# Shaping a minibinder against a YadA family adhesin

A threonine flanked by two glycines sits on the target's β-strands, among valines, serines and a pair of tyrosines. The target is a YadA family autotransporter adhesin from Haemophilus haemolyticus, and the binder is a helical protein of 88 residues.

Target sequence: DFLAATKGEKGEKGDKGETGPVGPKGDKGDKGDTGPRGPKGDAGTGGSVTKVTTDNSGNLSVKPKANGDTEITLNKDLQGLSSISIGSDPSAVRITENGLNNGGHRITNVTAGVKPTDAANVAQVNAVENRLNNKIGKLDKKLRGGIANAVAVANIPQVTIPGANMVAVGTGNYKGQSALAVGYSRASDNNRVIIKMSASATTQGDYSVGGGIGYQW

Starting binder: MSSISSSERRDLEALEEAVSRRYAALVGRLSRSSVERVISALRAMGEAAGVPERVVEALVRGIRAAYRRGRRRRRRSRRSSRRRRRRR

Modelled complex:
Amino acid sequence: DFLAATKGEKGEKGDKGETGPVGPKGDKGDKGDTGPRGPKGDAGTGGSVTKVTTDNSGNLSVKPKANGDTEITLNKDLQGLSSISIGSDPSAVRITENGLNNGGHRITNVTAGVKPTDAANVAQVNAVENRLNNKIGKLDKKLRGGIANAVAVANIPQVTIPGANMVAVGTGNYKGQSALAVGYSRASDNNRVIIKMSASATTQGDYSVGGGIGYQW
Amino acid sequence: MSSISSSERRDLEALEEAVSRRYAALVGRLSRSSVERVISALRAMGEAAGVPERVVEALVRGIRAAYRRGRRRRRRSRRSSRRRRRRR
């Protein structure tokens, strides 16, 4: 019973009719008697027993229709709402002043985000994951090459004869990556000072150089 | 120029062969350009340090032979693998 009555109660208003001396008409200027049949082509409406109004929110419109019905329309632009709820807890979807609670349901048909405050979709997340996996794979190979490089340099023999020079070659492998290194070392005439230097390349195309100086007694 | 002793020649030949055999598997995995960069560095070090050219070049020949030997091993392995697949 929105307004009850619809019965109205009606709606209401008035009524006519008379008594009390009909005399002063409060409202129905013509007459309350059904006698004359003719007039009224304009009889419009029987005083409406139930009236329908809105609360001035702008969300609903009320319009009477020629057949006596009342048309209620939900406006396309809604405003002033505090919430919209679909369904019932615990899976209700709610739009409130605090945002959207999607009730545990997926949000589908989301176009790819562009601005920093846009939502991202799963395709974008997968693309980032694929890009990162590719970068990690490339980095992994380069690092393995670097370790193979260190192994190659570590296996370059060093000069052992006072006053002598040595040139030598070393190789290394680490988890599928290889390196080739070459080195030079020299011992001072009294064999107390050793110098060395090296250069190397890996299967990843990286190139390294190194050197060292030592004193022994 | 001056001649080298037969003992030194044998030692350099052994060095070249040892490098060629022992390093083939790993050197064959590198690109030709990487191998040649390392060879260039070896030659530069030898020149700056006054290392006899015959020693440097024995190592260069060994490294290049290792590269060729390592590449042949990889090609044979790939052909054998393809033949097993095709026999199905």

Nothing here is measured: all structures and effects on binding are computed predictions. Each design alters the best binder so far, called the reference. Residues belong to the binder unless marked as the target's.

## Design 1: L42S

Leu42, in the second helix, rests against target Val167 and Val182. Does L42S compromise binding?

Yes, predicted binding is far weaker. The binder finds no reliable placement, probably because a small polar serine leaves the valines uncovered.

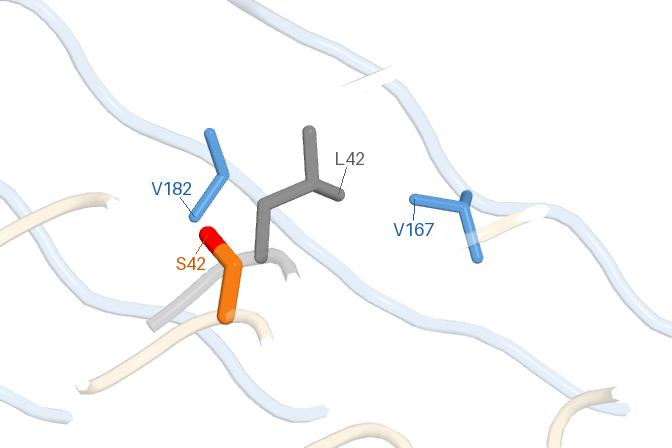
L42S beside target Val167 and Val182, with the old side chain gray, the new one orange and target residues blue. Here and below, any dashes link polar atoms that lie close in one sampled model; the text counts only contacts that most of the models share.

## Design 2: V38Y

Val38, in the same helix, nestles among target Leu180, Val182, Ser200 and Ala201. Does V38Y give the target a stronger partner?

No, a much weaker one is predicted, with no convincing bound arrangement. Tyrosine is likely too bulky for this space.

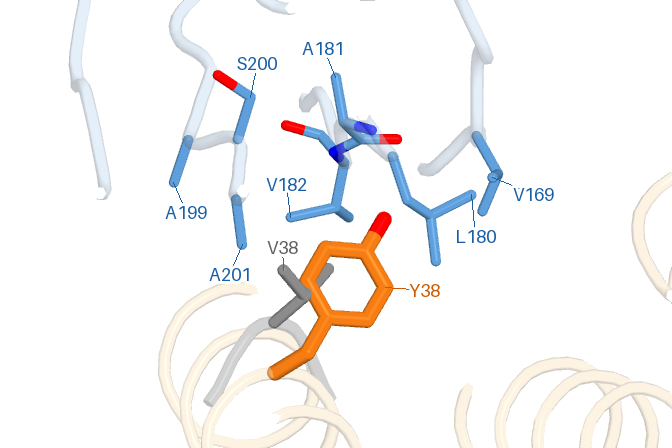
V38Y among target Leu180, Val182, Ser200 and Ala201.

## Design 3: L26T

Leu26, in the first helix, lies over target Thr171, Gly172, Asn173 and Ser178. Can L26T out-bind the reference?

Yes, it is predicted to. Thr26 still touches target Thr171 and hydrogen-bonds to target Asn173, while Ser34 gains a hydrogen bond to target Tyr207. A hydroxyl seems to suit this polar patch better than a hydrocarbon. L26T is carried forward.

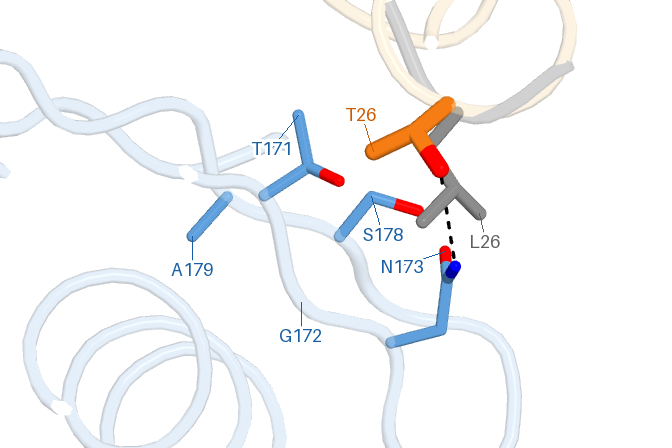
L26T near target Thr171, Asn173 and Ser178.

## Design 4: T26N/A48F

Thr26 meets target Thr171 and Asn173, while Ala48, in the second helix, has no lasting contact. With T26N/A48F, is binding predicted to drop?

No, it is predicted to rise. Asn26 hydrogen-bonds to target Thr171 and touches target Ser178, and Phe48 grazes target Met197. Several contacts elsewhere disappear, including Arg29's hydrogen bond to target Ser178. Either change could supply the gain, and both join the reference.

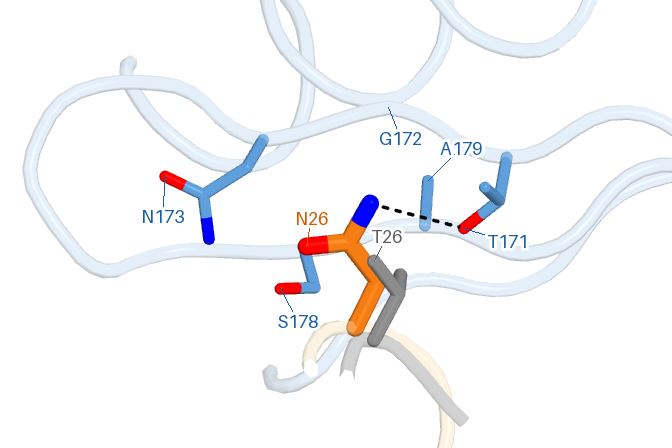
T26N near target Thr171, Asn173 and Ser178.

## Design 5: Y23S/L42I

Tyr23, in the first helix, covers target Val169, Gly170 and Thr171 and hydrogen-bonds to that valine's backbone. Leu42 touches target Val182. Is binding compromised by Y23S/L42I?

Yes, severely, according to the prediction. Ser23 hardly reaches target Thr171, while Ile42 keeps target Val182. Losing the ring plausibly uncovers the strand, though isoleucine may also contribute.

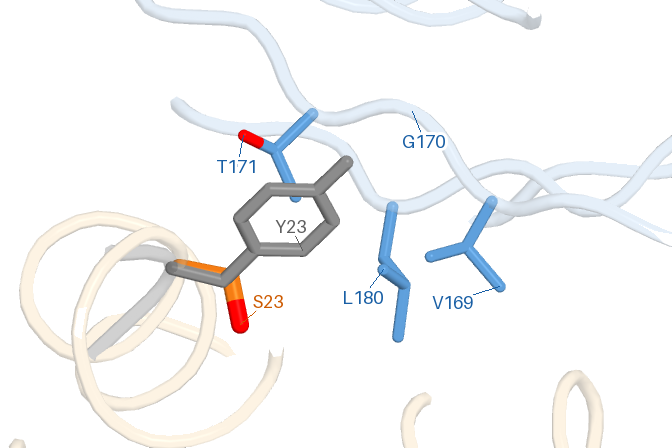
Y23S beside target Val169, Gly170 and Thr171.

## Design 6: R37K/V51M

Arg37, in the second helix, leans on target Tyr207, and loop residue Val51 on target Val167. Does R37K/V51M make a stronger partner?

No, the modelled partner is weaker. Both new side chains keep the same neighbours, so the contacts do not explain the loss.

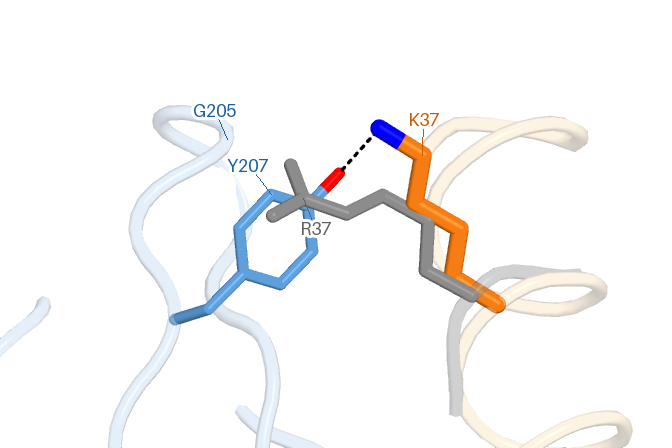
R37K near target Gly205 and Tyr207.

## Design 7: L30F/I63M

Loop residue Leu30 contacts target Ser178, Ala201 and Thr203. Ile63, in the third helix, brushes target Val169 and Leu180. Can L30F/I63M out-bind the reference?

No, it is predicted to fall short. Phe30 additionally reaches target Ala179, Leu180 and Thr202, and Met63 settles on target Val169. However, Val38 loses target Val182 and Ala201, and Arg37 loses target Tyr207. The new side chains may displace the second helix.

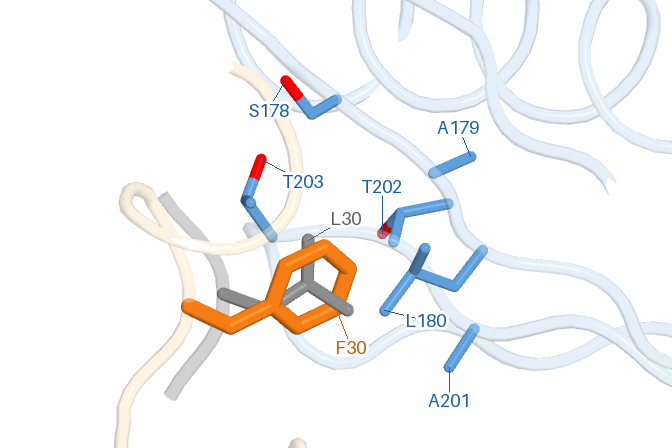
L30F among target Ser178, Leu180, Ala201 and Thr203.

## Design 8: V19T/N26L

Val19, in the first helix, skims target Val169, and Asn26 hydrogen-bonds to target Thr171. Suppose V19T/N26L is introduced: is binding expected to drop?

Yes, a steep drop is expected. Thr19 has no stable contact, and Leu26 touches target Thr171 and Asn173 without hydrogen bonding. As in design 3, polarity at position 26 appears useful, although V19T may share the cost.

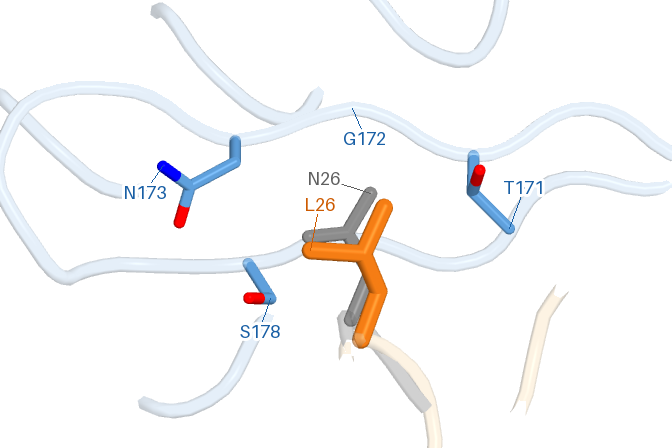
N26L beside target Thr171, Asn173 and Ser178.

## Design 9: R37I

Arg37 lies against target Tyr207. Does R37I compromise binding?

No, predicted binding is essentially intact, and the reference stays. Ile37 meets the same ring, suggesting that this contact needs no positive charge.

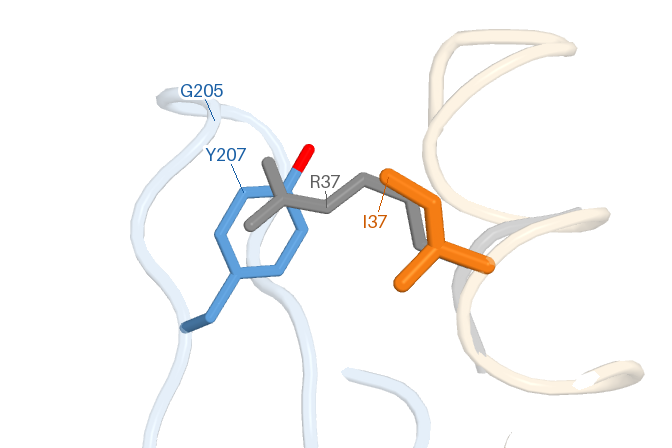
R37I near target Gly205 and Tyr207.

## Design 10: Y23F/L42E

Tyr23 hydrogen-bonds to the backbone of target Val169, and Leu42 contacts target Val182. Would Y23F/L42E offer the target a stronger partner?

No, a weaker one is predicted. Phe23 loses the hydrogen bond but still covers the strand and adds target Leu180. Glu42 remains against target Val182, where a charge is probably unfavorable, though the two effects are not separated.

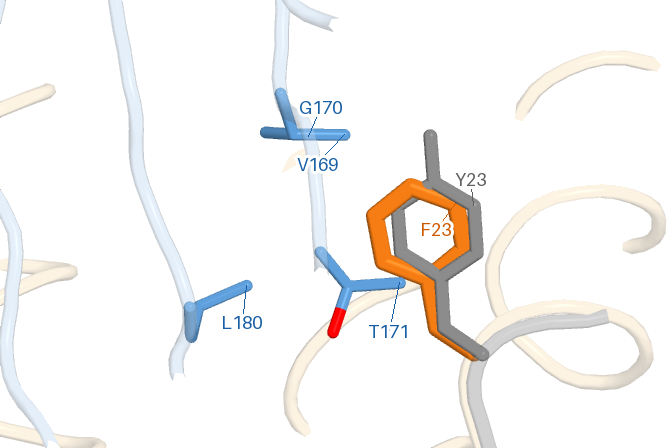
Y23F beside target Val169, Gly170, Thr171 and Leu180.

## Design 11: R29F/L42Y

Arg29, in the first helix, hydrogen-bonds to the backbone of target Gly176 and touches target Ser178. Leu42 meets target Val182. Can R29F/L42Y out-bind the reference?

No, its computed binding falls far short. Phe29 makes only glancing contacts, Tyr42 meets target Val167 and Val182, and Val27 loses target Leu180. The missing arginine hydrogen bond, crowding by tyrosine, or both could be responsible.

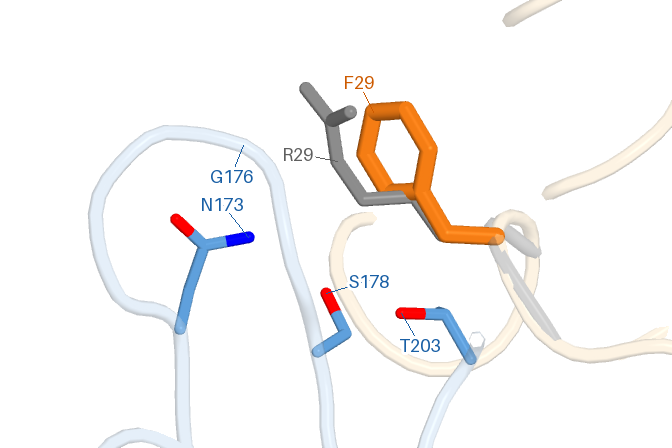
R29F near target Asn173, Gly176, Ser178 and Thr203.

## Design 12: V27A

Val27, in the first helix, touches target Leu180. With V27A, is binding predicted to drop?

No, it is predicted to stay about level, so the reference keeps valine. Ala27 still reaches target Leu180, and Leu30 now joins it there, perhaps compensating for the smaller side chain.

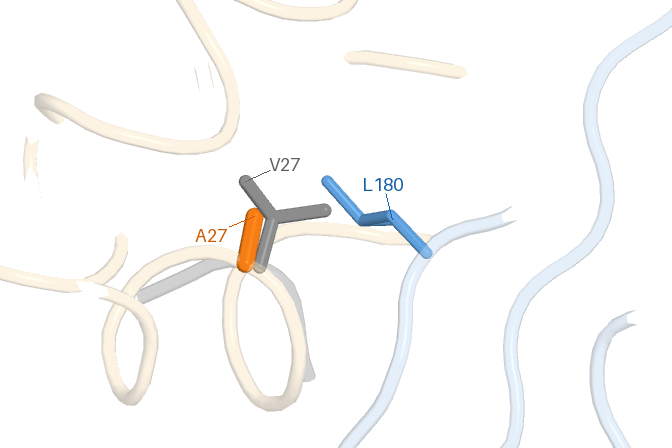
V27A beside target Leu180.

## Design 13: Y23F/R37A

Tyr23 spans target Val169 to Thr171, and Arg37 meets target Tyr207. Does Y23F/R37A compromise binding?

No, modelled binding is about the same, and the reference stands. Phe23 covers the same stretch plus target Leu180, and Ala37 still touches target Tyr207. Tyr23's hydroxyl looks dispensable, which points toward glutamate as the problem in design 10.

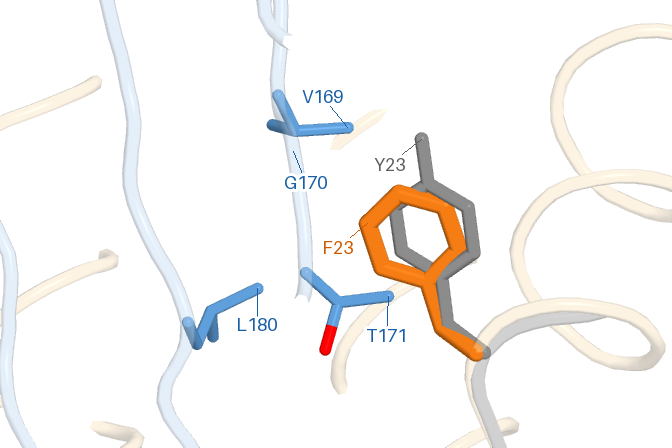
Y23F against target Val169, Gly170, Thr171 and Leu180.

## Design 14: A41R/L42V

Ala41, in the second helix, grazes target Val182 and Ala199, while Leu42 rests on that valine. Does A41R/L42V yield a stronger partner?

No, the prediction is a weaker one. Arg41 makes only faint contacts, Val42 keeps target Val182, and Val38 loses target Ala201. Valine may fill the space less well, or arginine may disturb the helix's seating.

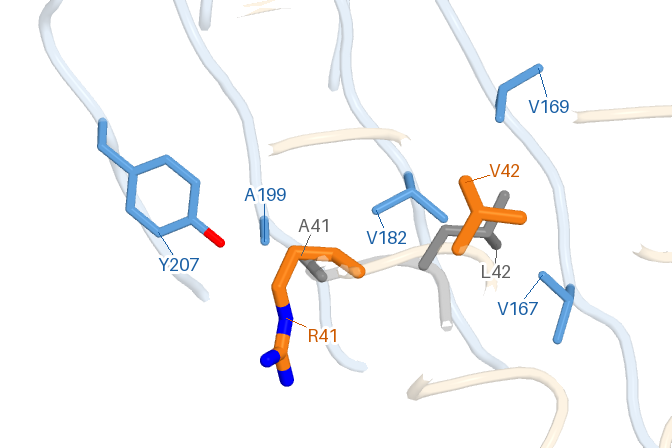
A41R/L42V near target Val167, Val182, Ala199 and Tyr207.

## Design 15: Y23H/A49G

Tyr23 lies along target Val169 to Thr171, and Ala49, in the second helix, touches target Tyr184. Can Y23H/A49G out-bind the reference?

Yes, in the prediction it can, and both changes are kept. His23 covers target Gly170 and Thr171, hydrogen-bonding to the latter. Gly49 only skims target Asn165 and Tyr184, while Val51 gains target Tyr184 and Leu42 regains target Val167. The new hydrogen bond may help, as may a closer fit around glycine.

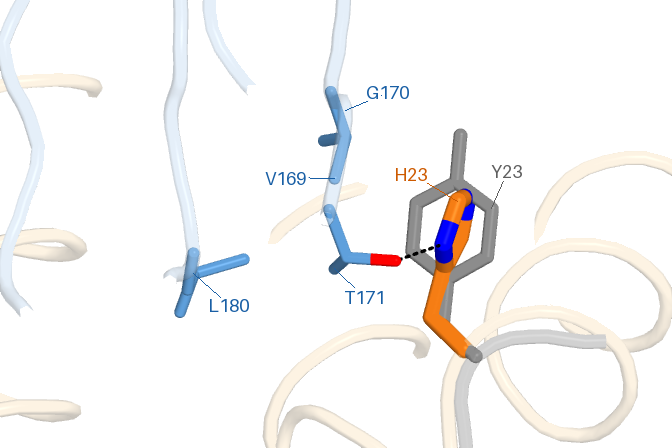
Y23H beside target Val169, Gly170 and Thr171.

## Design 16: R37W/F48L

Arg37 contacts target Tyr207, and Phe48 now rests on target Tyr184 and Met197. If R37W/F48L is introduced, is binding expected to drop?

No, it is expected to hold roughly level, and neither change is kept. Trp37 adds target Ala199, while Leu48 has no lasting contact. A gain and a loss may cancel, or both may be minor.

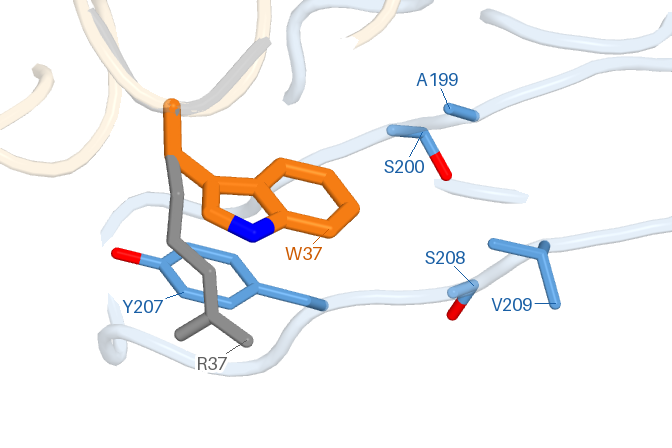
R37W near target Ala199 and Tyr207.

## Design 17: N26Q

Asn26 now hydrogen-bonds to target Thr171 and Ser178. Does N26Q compromise binding?

No, predicted binding is about equal, and the reference keeps asparagine. Gln26 touches both residues without those bonds, suggesting that polar character matters more than any particular hydrogen bond.

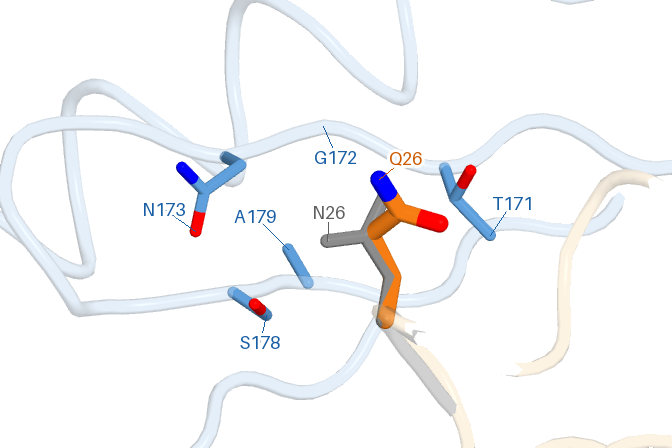
N26Q beside target Thr171 and Ser178.

## What does this target want from a binder?

The best overall is design 15, which carries Y23H/L26N/A48F/A49G relative to the start. It has a confidently modelled interface and is predicted to bind far better than the starting binder.

Final binder: MSSISSSERRDLEALEEAVSRRHAANVGRLSRSSVERVISALRAMGEFGGVPERVVEALVRGIRAAYRRGRRRRRRSRRSSRRRRRRR

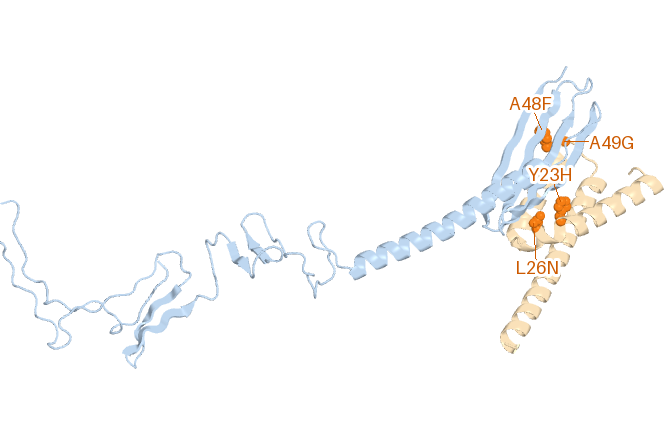
The final complex, with the target pale blue, the binder pale orange and side chains that differ from the start as orange spheres.

The predictions favor a closely fitted hydrophobic core, with Val38 and Leu42 over target Val167, Leu180 and Val182. Tyrosine at 38 and serine at 42 are each very costly, and every design replacing Leu42 fares worse. Met45 also makes broad contact, though it is never varied.

Near target Thr171, they favor a neutral polar residue at 26 (threonine, asparagine or glutamine) and a ring at 23 (histidine, tyrosine or phenylalanine). Position 37 tolerates varied side chains, and 27 accepts alanine.

The predictions argue against leucine at 26. On the less certain evidence of paired changes, they also discourage serine at 23, phenylalanine at 29 or 30, and methionine at 51.